# Designing an antibody against ribonuclease VapC

The target is the bacterial ribonuclease VapC.

Target sequence: MNLLLDTHVWIWSVGSPDRVSTRARAALLKPRNTVALSPVSIWEALLLAEKGRVELAPDPWWWIRSALATWPMRELPLTHEVALRSRSVRLPHDDPADRFIAATAMVHGFTLVTADRTLLECPDIRVLPAT

Starting antibody Fv: VH: QVQLVQSGAEVKKPGASVKVSCKASGYIFTFYEIEWVRQAPRQGLEWMGEIQPDDDPPRLNQKFKDRVTMTRDTSTSTVYMELSSLRSEDTAVYYCARGNDFDFLVYWGQGTLVTVSS VL: DIVMTQTPLSLSVTPGQPASISCRSSQSLSYWDGVTWLYWYLHKPGQPPQLLIYELSNRLSGVPDRFSGSGSGTDFTLKISRVEAEDVGVYYCMQDFNLPDTFGGGTKVEIK

Predicted structure:
């Protein structure tokens, strides 16, 4: 399987793995599977930390660099096509991070691993429940 | 309901090539990998490779990598497996298969018998 | 490649009696936290392979509870508590831990 993490699933998988279901953890750890991250998730993690919505100790920059070094993942780029598709993906809201991440999964043909109900119900992408 | 319908049986001579098709229906074709498994009388089941739903290259069993080509046609929801330089030991039933949401192979084509004889 | 070795090559079983099939892998099929990527398939003549057991010991939905998988390390076992006529076929263990996916050599189960 080719798996794209949403931002919270990435943060949990690194810092709080018990918040990820046994089934999702099995998929993420399986050597046969490819696990990927969007640059948008790095941007969103920084924004969430600035707003106090997540704690990335000792500081967000250090945490992110350490997380990427500890668990290298394939980078799925934010291309022109991803940007165009972000406005056509069928989501009930305009959260920019969610739209870019869903469009990344759609354009690159990856399965999005998420706990967000609106992403799980998106008809344009394959999804795997994180919880 | 997921269906995988394969092309009919083929008889080939040693050194020829065979191209087996697998037409998918009942799901969004670009969401799932398709795998190829063959059953040979003496060798049993053997994984040949998988074709990705995106533009990534197929992941091939190294045993076959110089002889096997896997392609897809999204417009017809069809995958193809071509095996070249056929030998008598390539006589087998060739299956396409798709995983469920956890990648367990539970959806199978009906199989395509390829007979290689002189 | 991970080599999967099955024994026996064949079994002849009286209906209603138990059967046991062994599979050994050439290396561990587990990552550190307990998932073992070992599967059991049944292949009946004229039908595609049928998945019975996934990830060592889990029965796929619809598979009778007379089938059970177990194992530790590199040694794995499929047990059929009471063999029935419909259980006839060739049983394969399989791993998808590392590419390429590999199957055991198969165990043919027949009714006496």
């Amino acid at each position: 399987m080719n798996l794209l993490l949403d931002t919270h699933v990435w943060i949990w998988s690194v810092g709080s793995p018990d918040r990820v279901s046994t089934r999702a953890r099995a998929a993420l750890l399986k050597p046969r599977n490819t696990v990927a991250l969007s640059p948008v998730s790095i941007w969103e993690a920084l924004l969430l930390a600035e707003k106090g919505r997540v704690e990335l100790a000792p500081d967000p920059w250090w945490w992110i660099r350490s997380a990427l070094a500890t668990w290298p993942m394939r980078e799925l780029p934010l291309t022109h096509e991803v940007a165009l598709r972000s406005r056509s993906v069928r989501l009930p809201h305009d959260d920019p991070a969610d739209r870019f991440i869903a469009a990344t999964a759609m354009v690159h043909g990856f399965t999005l691993v998420t706990a967000d109900r609106t992403l799980l119900e998106c008809p344009d992408i394959r999804v795997l429940p994180a919880t | 309901q997921v269906q995988l319908v394969q092309s009919g049986a083929e008889v080939k001579k040693p050194g020829a090539s065979v191209k087996v098709s697998c037409k998918a229906s009942g799901y969004i074709f670009t969401f799932y990998e398709i795998e190829w498994v063959r059953q040979a009388p003496r060798q049993g089941l053997e994984w040949m490779g998988e074709i990705q739903p995106d533009d990534d290259p197929p992941r091939l069993n190294q045993k076959f990598k110089d002889r096997v080509t896997m392609t897809r046609d999204t417009s017809t929801s069809t995958v193809y497996m071509e095996l070249s330089s056929l030998r008598s030991e390539d006589t087998a039933v060739y299956y396409c298969a798709r995983g469920n949401d956890f990648d367990f192979l539970v959806y199978w084509g009906q199989g395509t018998l390829v007979t290689v004889s002189s | 490649d991970i080599v999967m070795t099955q024994t026996p090559l064949s079994l002849s079983v009286t209906p209603g009696q138990p059967a046991s099939i062994s599979c050994r892998s050439s290396q561990s099929l587990s990552y550190w936290d307990g998932v073992t990527w070992l599967y059991w398939y049944l292949h009946k003549p004229g039908q595609p392979p049928q998945l019975l057991i996934y990830e060592l010991s889990n029965r796929l939905s619809g598979v009778p509870d007379r089938f059970s998988g177990s194992g530790s390390g590199t040694d794995f076992t499929l047990k059929i508590s009471r063999v029935e006529a419909e259980d006839v076929g060739v049983y394969y263990c399989m791993q998808d831990f590392n590419l390429p996916d590999t199957f055991g050599g198969g165990t043919k189960v027949e009714i006496k």

All structures and binding outcomes here are computed predictions, not laboratory measurements. Antibody residues are marked HC (heavy chain) or LC (light chain), unmarked residues are the target's, and each chain is numbered sequentially.

## Round 1

Q: How do LC Trp37Glu and LC Leu99Tyr affect recognition of VapC?

A: Predicted recognition suffers, so the starting design remains the incumbent. LC Glu37 gains a salt bridge to Lys30 but gives up the ring that lay against Ala26 and Lys30. LC Tyr99 rests on Arg32, as leucine did. Either change could be responsible.

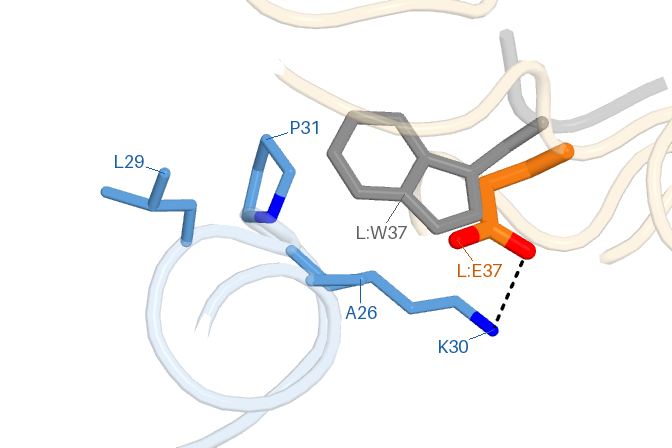
LC Trp37Glu near Ala26 and Lys30, with the old side chain gray, the new one orange and target residues blue. These views use one predicted model apiece and draw its polar contacts as dashes; the discussion ignores those that don't recur across predictions.

## Round 2

Q: Would HC Phe102Leu and LC Val35Ile tighten or loosen the grip?

A: Tighten it, in the prediction, and both are kept. HC Leu102 retains Arg23 but loses Leu128, while the longer LC Ile35 reaches Arg23 as well as Ala26. Together they may fit better around the arginine's hydrocarbon stem.

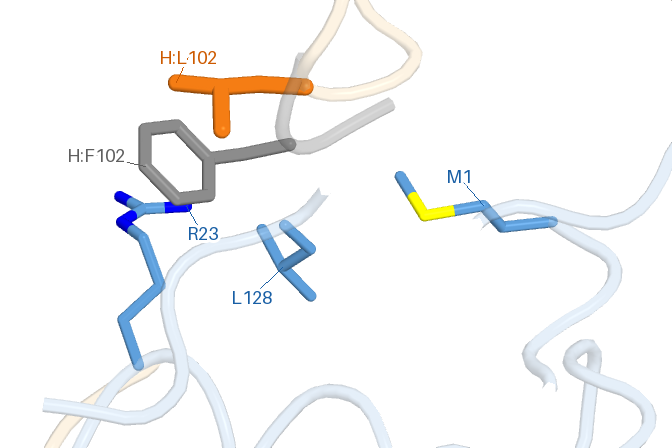
HC Phe102Leu beside Met1, Arg23 and Leu128.

## Round 3

Q: Will HC Tyr32Lys, HC Glu50Asp and LC Asp96Thr let the antibody engage more strongly?

A: No, predicted binding is far weaker, and the incumbent stays. HC Lys32 puts positive charge beside Arg126, which loses its salt bridge to HC Glu33. LC Thr96 reduces the Lys30 salt bridge to a hydrogen bond, while HC Asp50 still pairs with Arg32. Poorer charge matching is a likely cause.

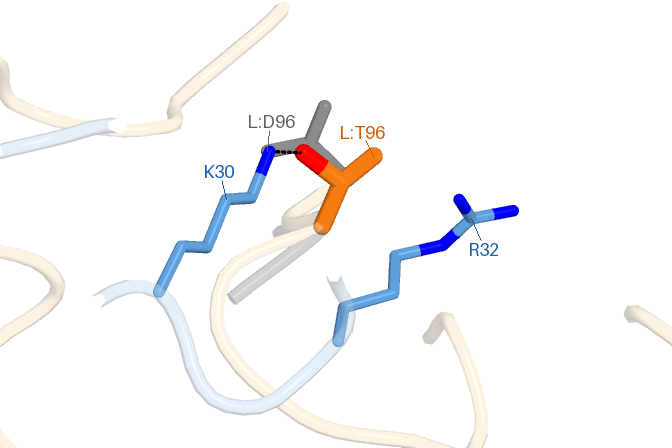
LC Asp96Thr beside Lys30 and Arg32.

## Round 4

Q: What do HC Phe31Tyr and LC Glu55Ile do to recognition?

A: Predicted recognition suffers badly, and both are dropped. In the incumbent, HC Phe31 lies against Asp124, Ile125 and Arg126, and LC Glu55 pairs with Arg23. The variant cannot be placed reliably on the target, so its contacts offer no explanation.

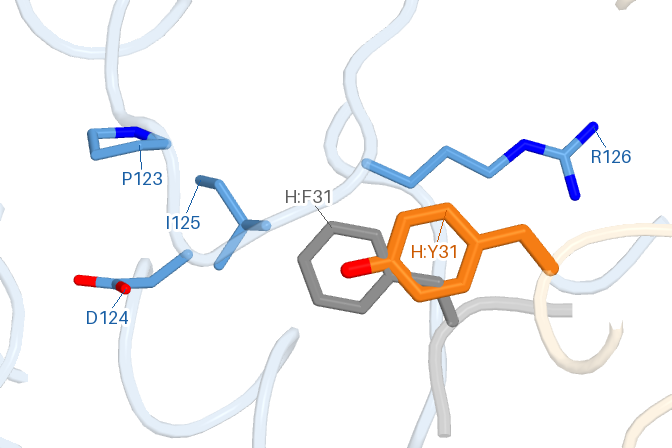
HC Phe31Tyr with Asp124, Ile125 and Arg126.

## Round 5

Q: Would HC Glu33Trp, HC Pro53Asn and LC Trp37Gln tighten or loosen the hold?

A: Loosen it, as modelled, so none is kept. HC Trp33 trades the Arg126 salt bridge for packing against Met1 and Asn2. HC Asn53 swaps contact with Gly109 for a hydrogen bond to the His108 backbone. LC Gln37 hydrogen-bonds to Lys30, but may be a poor substitute for a ring.

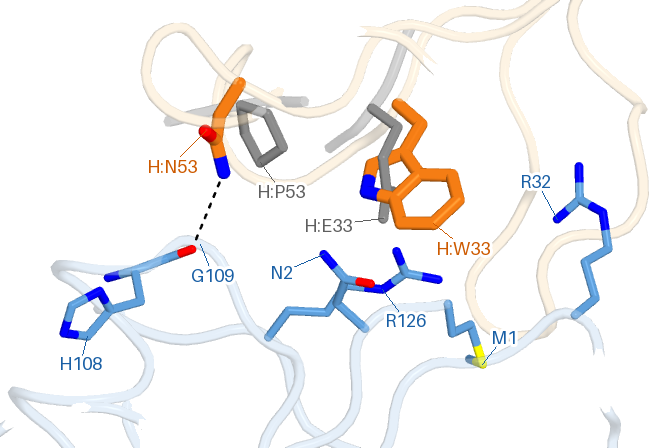
HC Glu33Trp and HC Pro53Asn among Met1, Asn2, His108, Gly109 and Arg126.

## Round 6

Q: Will HC Gln52Leu and LC Trp37Arg strengthen engagement?

A: No, they are predicted to weaken it, and the incumbent stands. HC Leu52 cannot make glutamine's hydrogen bond to Asn2. LC Arg37 bonds to the Ala26 backbone but loses tryptophan's packing, and its charge may be unwelcome near Lys30.

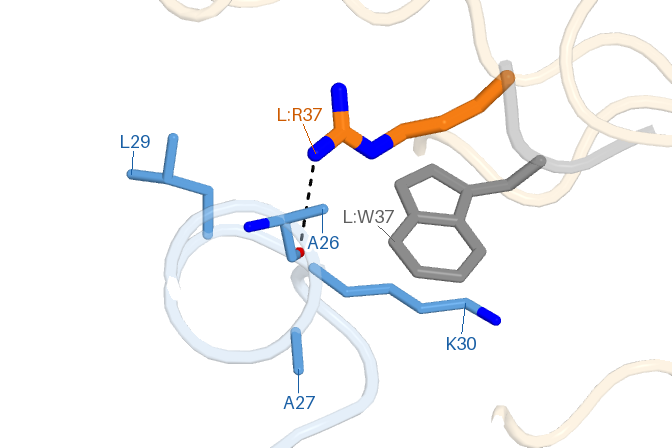
LC Trp37Arg near Ala26, Ala27 and Lys30.

## Round 7

Q: How does recognition respond to HC Arg59Asp, HC Asp103Glu and LC Tyr54Gln?

A: It falls sharply in the prediction, so all are discarded. HC Arg59's hydrogen bond to the Arg32 backbone goes, as does HC Asp103's hold on Met1; the framework residue LC Tyr54 only grazed Arg23. No replacement makes a lasting contact, suggesting that an acidic side chain needs a well-placed partner.

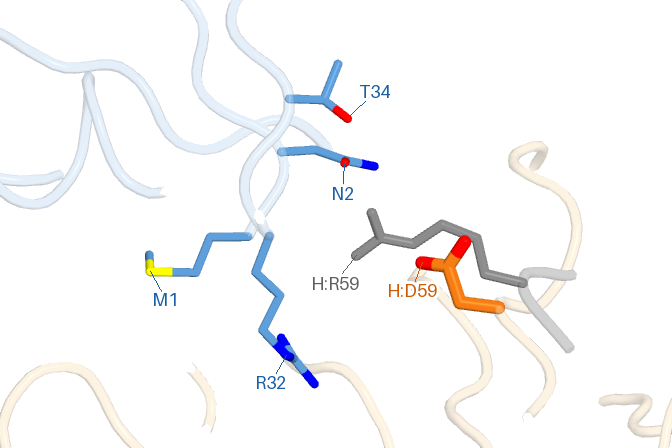
HC Arg59Asp near Asn2, Arg32 and Thr34.

## Round 8

Q: Would HC Glu33Met and HC Asp54Asn tighten or loosen the grip?

A: Tighten it, by prediction, making a new incumbent. HC Met33 gives up the Arg126 salt bridge and settles against Met1. HC Asn54 still touches His108 and adds a hydrogen bond to its backbone, plausibly because an amide can donate one where aspartate cannot. Neither change is tested alone.

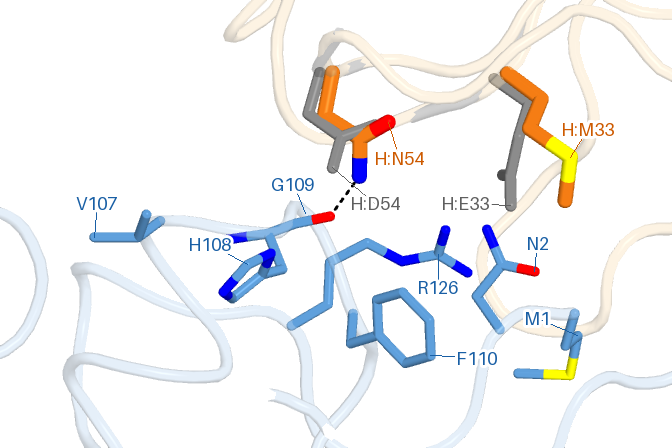
HC Asp54Asn and HC Glu33Met with Met1, His108 and Arg126.

## Round 9

Q: Will HC Asp56Glu, LC Trp37Tyr and LC Phe97Tyr make the antibody engage more strongly?

A: No, about as strongly in the model, and the incumbent stays. HC Glu56 keeps the Arg74 salt bridge and adds contact with Phe110. LC Tyr97 preserves the contacts with Pro31 and Arg32. LC Tyr37 loses Ala26 but still meets Lys30, hinting that an aromatic ring matters more than reaching Ala26.

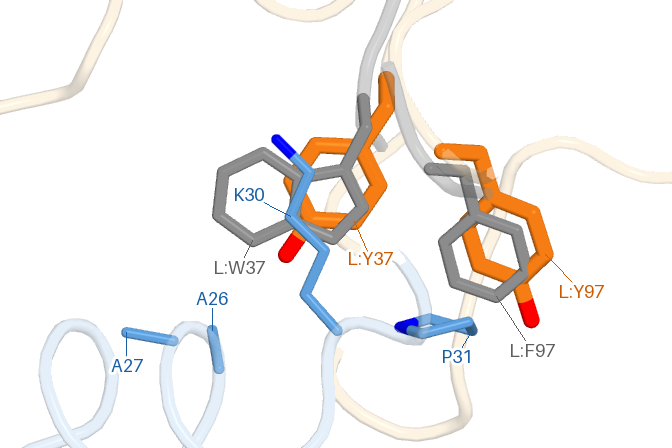
LC Phe97Tyr and LC Trp37Tyr beside Ala26, Lys30 and Pro31.

## Round 10

Q: What effect do LC Trp32Ser and LC Asn98Ala have on recognition?

A: Predicted recognition looks essentially the same, and neither is adopted. LC Ser32 loses tryptophan's contact with Leu29, and LC Ala98 only brushes Pro31, where asparagine packed. Those contacts appear dispensable.

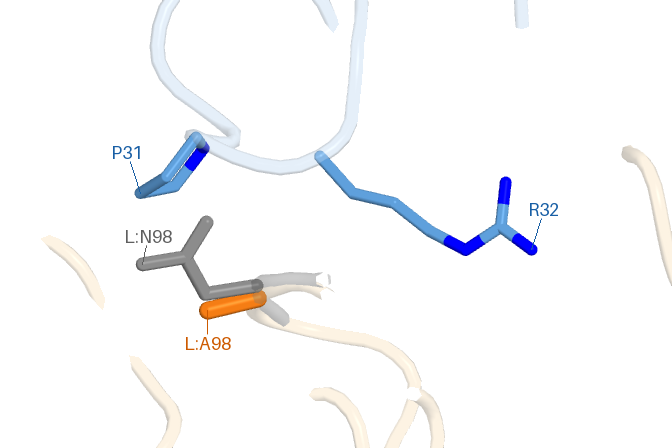
LC Asn98Ala beside Pro31 and Arg32.

## Round 11

Q: Would HC Tyr32Asp and LC Asp96Trp tighten or loosen the hold?

A: Loosen it greatly, as computed, so the incumbent remains. HC Asp32 replaces packing against Arg126 with a salt bridge, while LC Trp96 loses the bridge to Lys30. Two backbone hydrogen bonds to Arg126 also vanish. Round 3 altered both positions too, so the tyrosine, the aspartate or both probably matter.

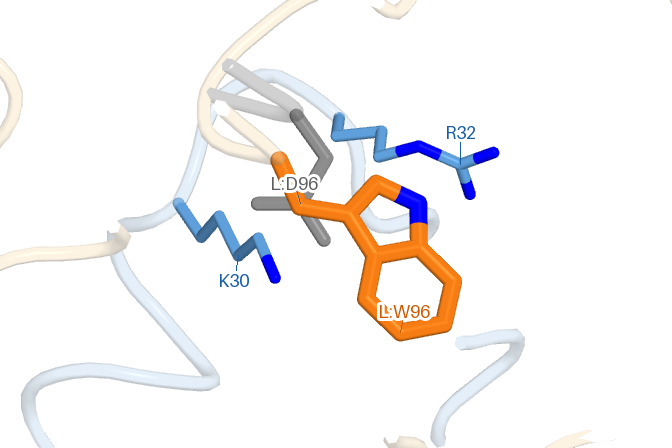
LC Asp96Trp beside Lys30 and Arg32.

## Round 12

Q: Will HC Met33Glu, HC Phe104Ala and LC Trp32Asp strengthen engagement?

A: Yes, predicted engagement is stronger, and all three carry forward. HC Glu33, the starting residue, leaves Met1 and restores the Arg126 salt bridge. LC Asp32 exchanges Leu29 packing for a bridge to Arg25, and HC Asp101 gains one to Arg23. HC position 104 has no stable target contact either way. Charge pairing may explain the gain, though no change is isolated.

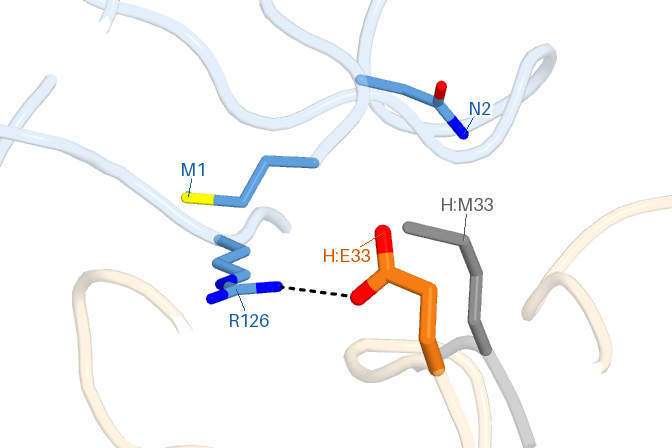
HC Met33Glu with Met1, Asn2 and Arg126.

## Round 13

Q: How do HC Val106Leu and LC Asn98Val affect recognition?

A: Predicted recognition is about the same, leaving the incumbent in place. HC position 106 makes no consistent target contact before or after, and LC Val98 sits against Pro31 as asparagine did.

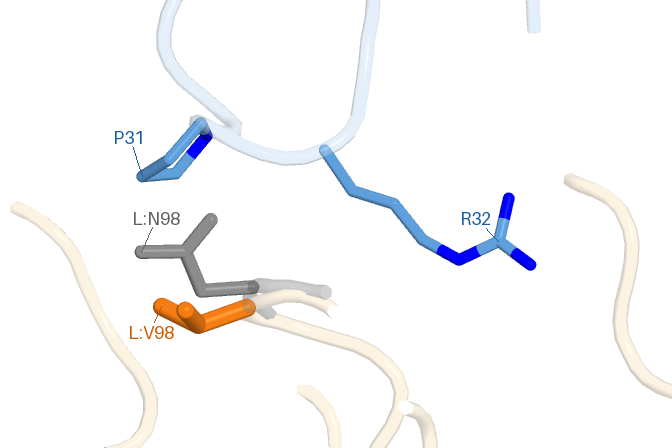
LC Asn98Val beside Pro31 and Arg32.

## Round 14

Q: Would HC Asp56Asn and HC Asp101Gly tighten or loosen the grip?

A: Loosen it, according to the prediction, and neither is kept. HC Asn56 bonds to the His108 backbone instead of pairing with Arg74. HC Gly101 keeps its backbone bond to Arg126 but cannot pair with Arg23. The lost salt bridges are a plausible cause.

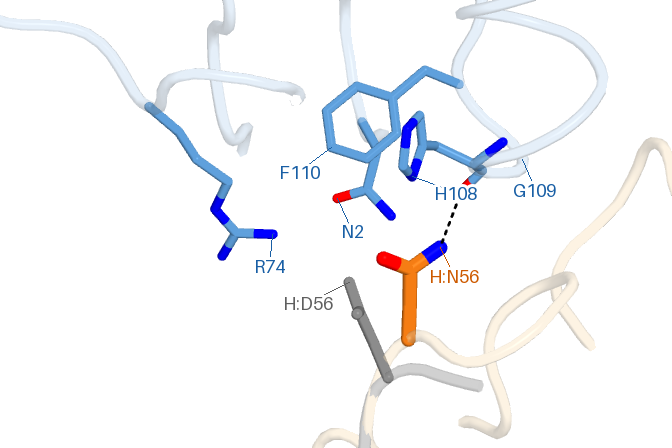
HC Asp56Asn near Arg74, His108 and Phe110.

## The best design

The round 12 design ranks highest, with far better predicted binding than the start. It carries HC Asp54Asn, HC Phe102Leu, HC Phe104Ala, LC Trp32Asp and LC Val35Ile.

Final sequence: VH: QVQLVQSGAEVKKPGASVKVSCKASGYIFTFYEIEWVRQAPRQGLEWMGEIQPNDDPPRLNQKFKDRVTMTRDTSTSTVYMELSSLRSEDTAVYYCARGNDLDALVYWGQGTLVTVSS VL: DIVMTQTPLSLSVTPGQPASISCRSSQSLSYDDGITWLYWYLHKPGQPPQLLIYELSNRLSGVPDRFSGSGSGTDFTLKISRVEAEDVGVYYCMQDFNLPDTFGGGTKVEIK

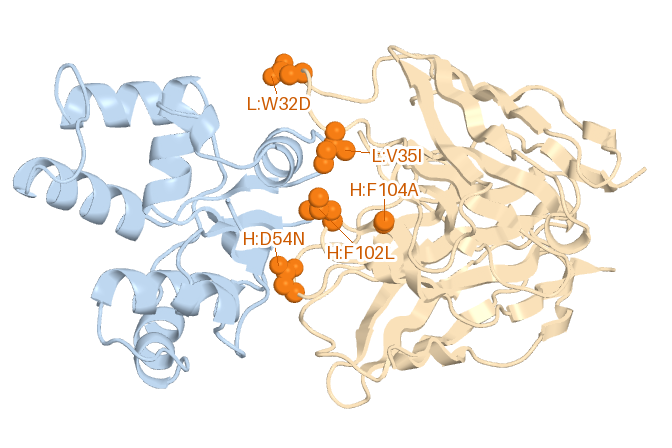
The final complex, with the target pale blue, the antibody pale orange and side chains that differ from the start as orange spheres.

## What VapC wants from a binder

The predictions favor acids placed against the target's basic side chains: HC Glu33 and HC Asp103 at Arg126; HC Glu35, HC Glu50 and LC Asp101 at Arg32; HC Asp101 and LC Glu55 at Arg23; LC Asp32 at Arg25; LC Asp96 at Lys30; and either acid at HC position 56 for Arg74.

They also favor aromatic packing, with HC Phe31 and HC Tyr32 against Arg126 and rings at LC positions 37 and 97 against Lys30 and Pro31. Aliphatic HC Leu102 and LC Ile35 suit Arg23, while the amides of HC Gln52 and HC Asn54 bond to Asn2 and the His108 backbone. LC position 98 appears tolerant.

The predictions discourage nonaromatic polar residues at LC position 37, charge at HC position 32, and removing the acids facing Arg23, Lys30 or Arg74. Every round combines changes, so these preferences remain inferences.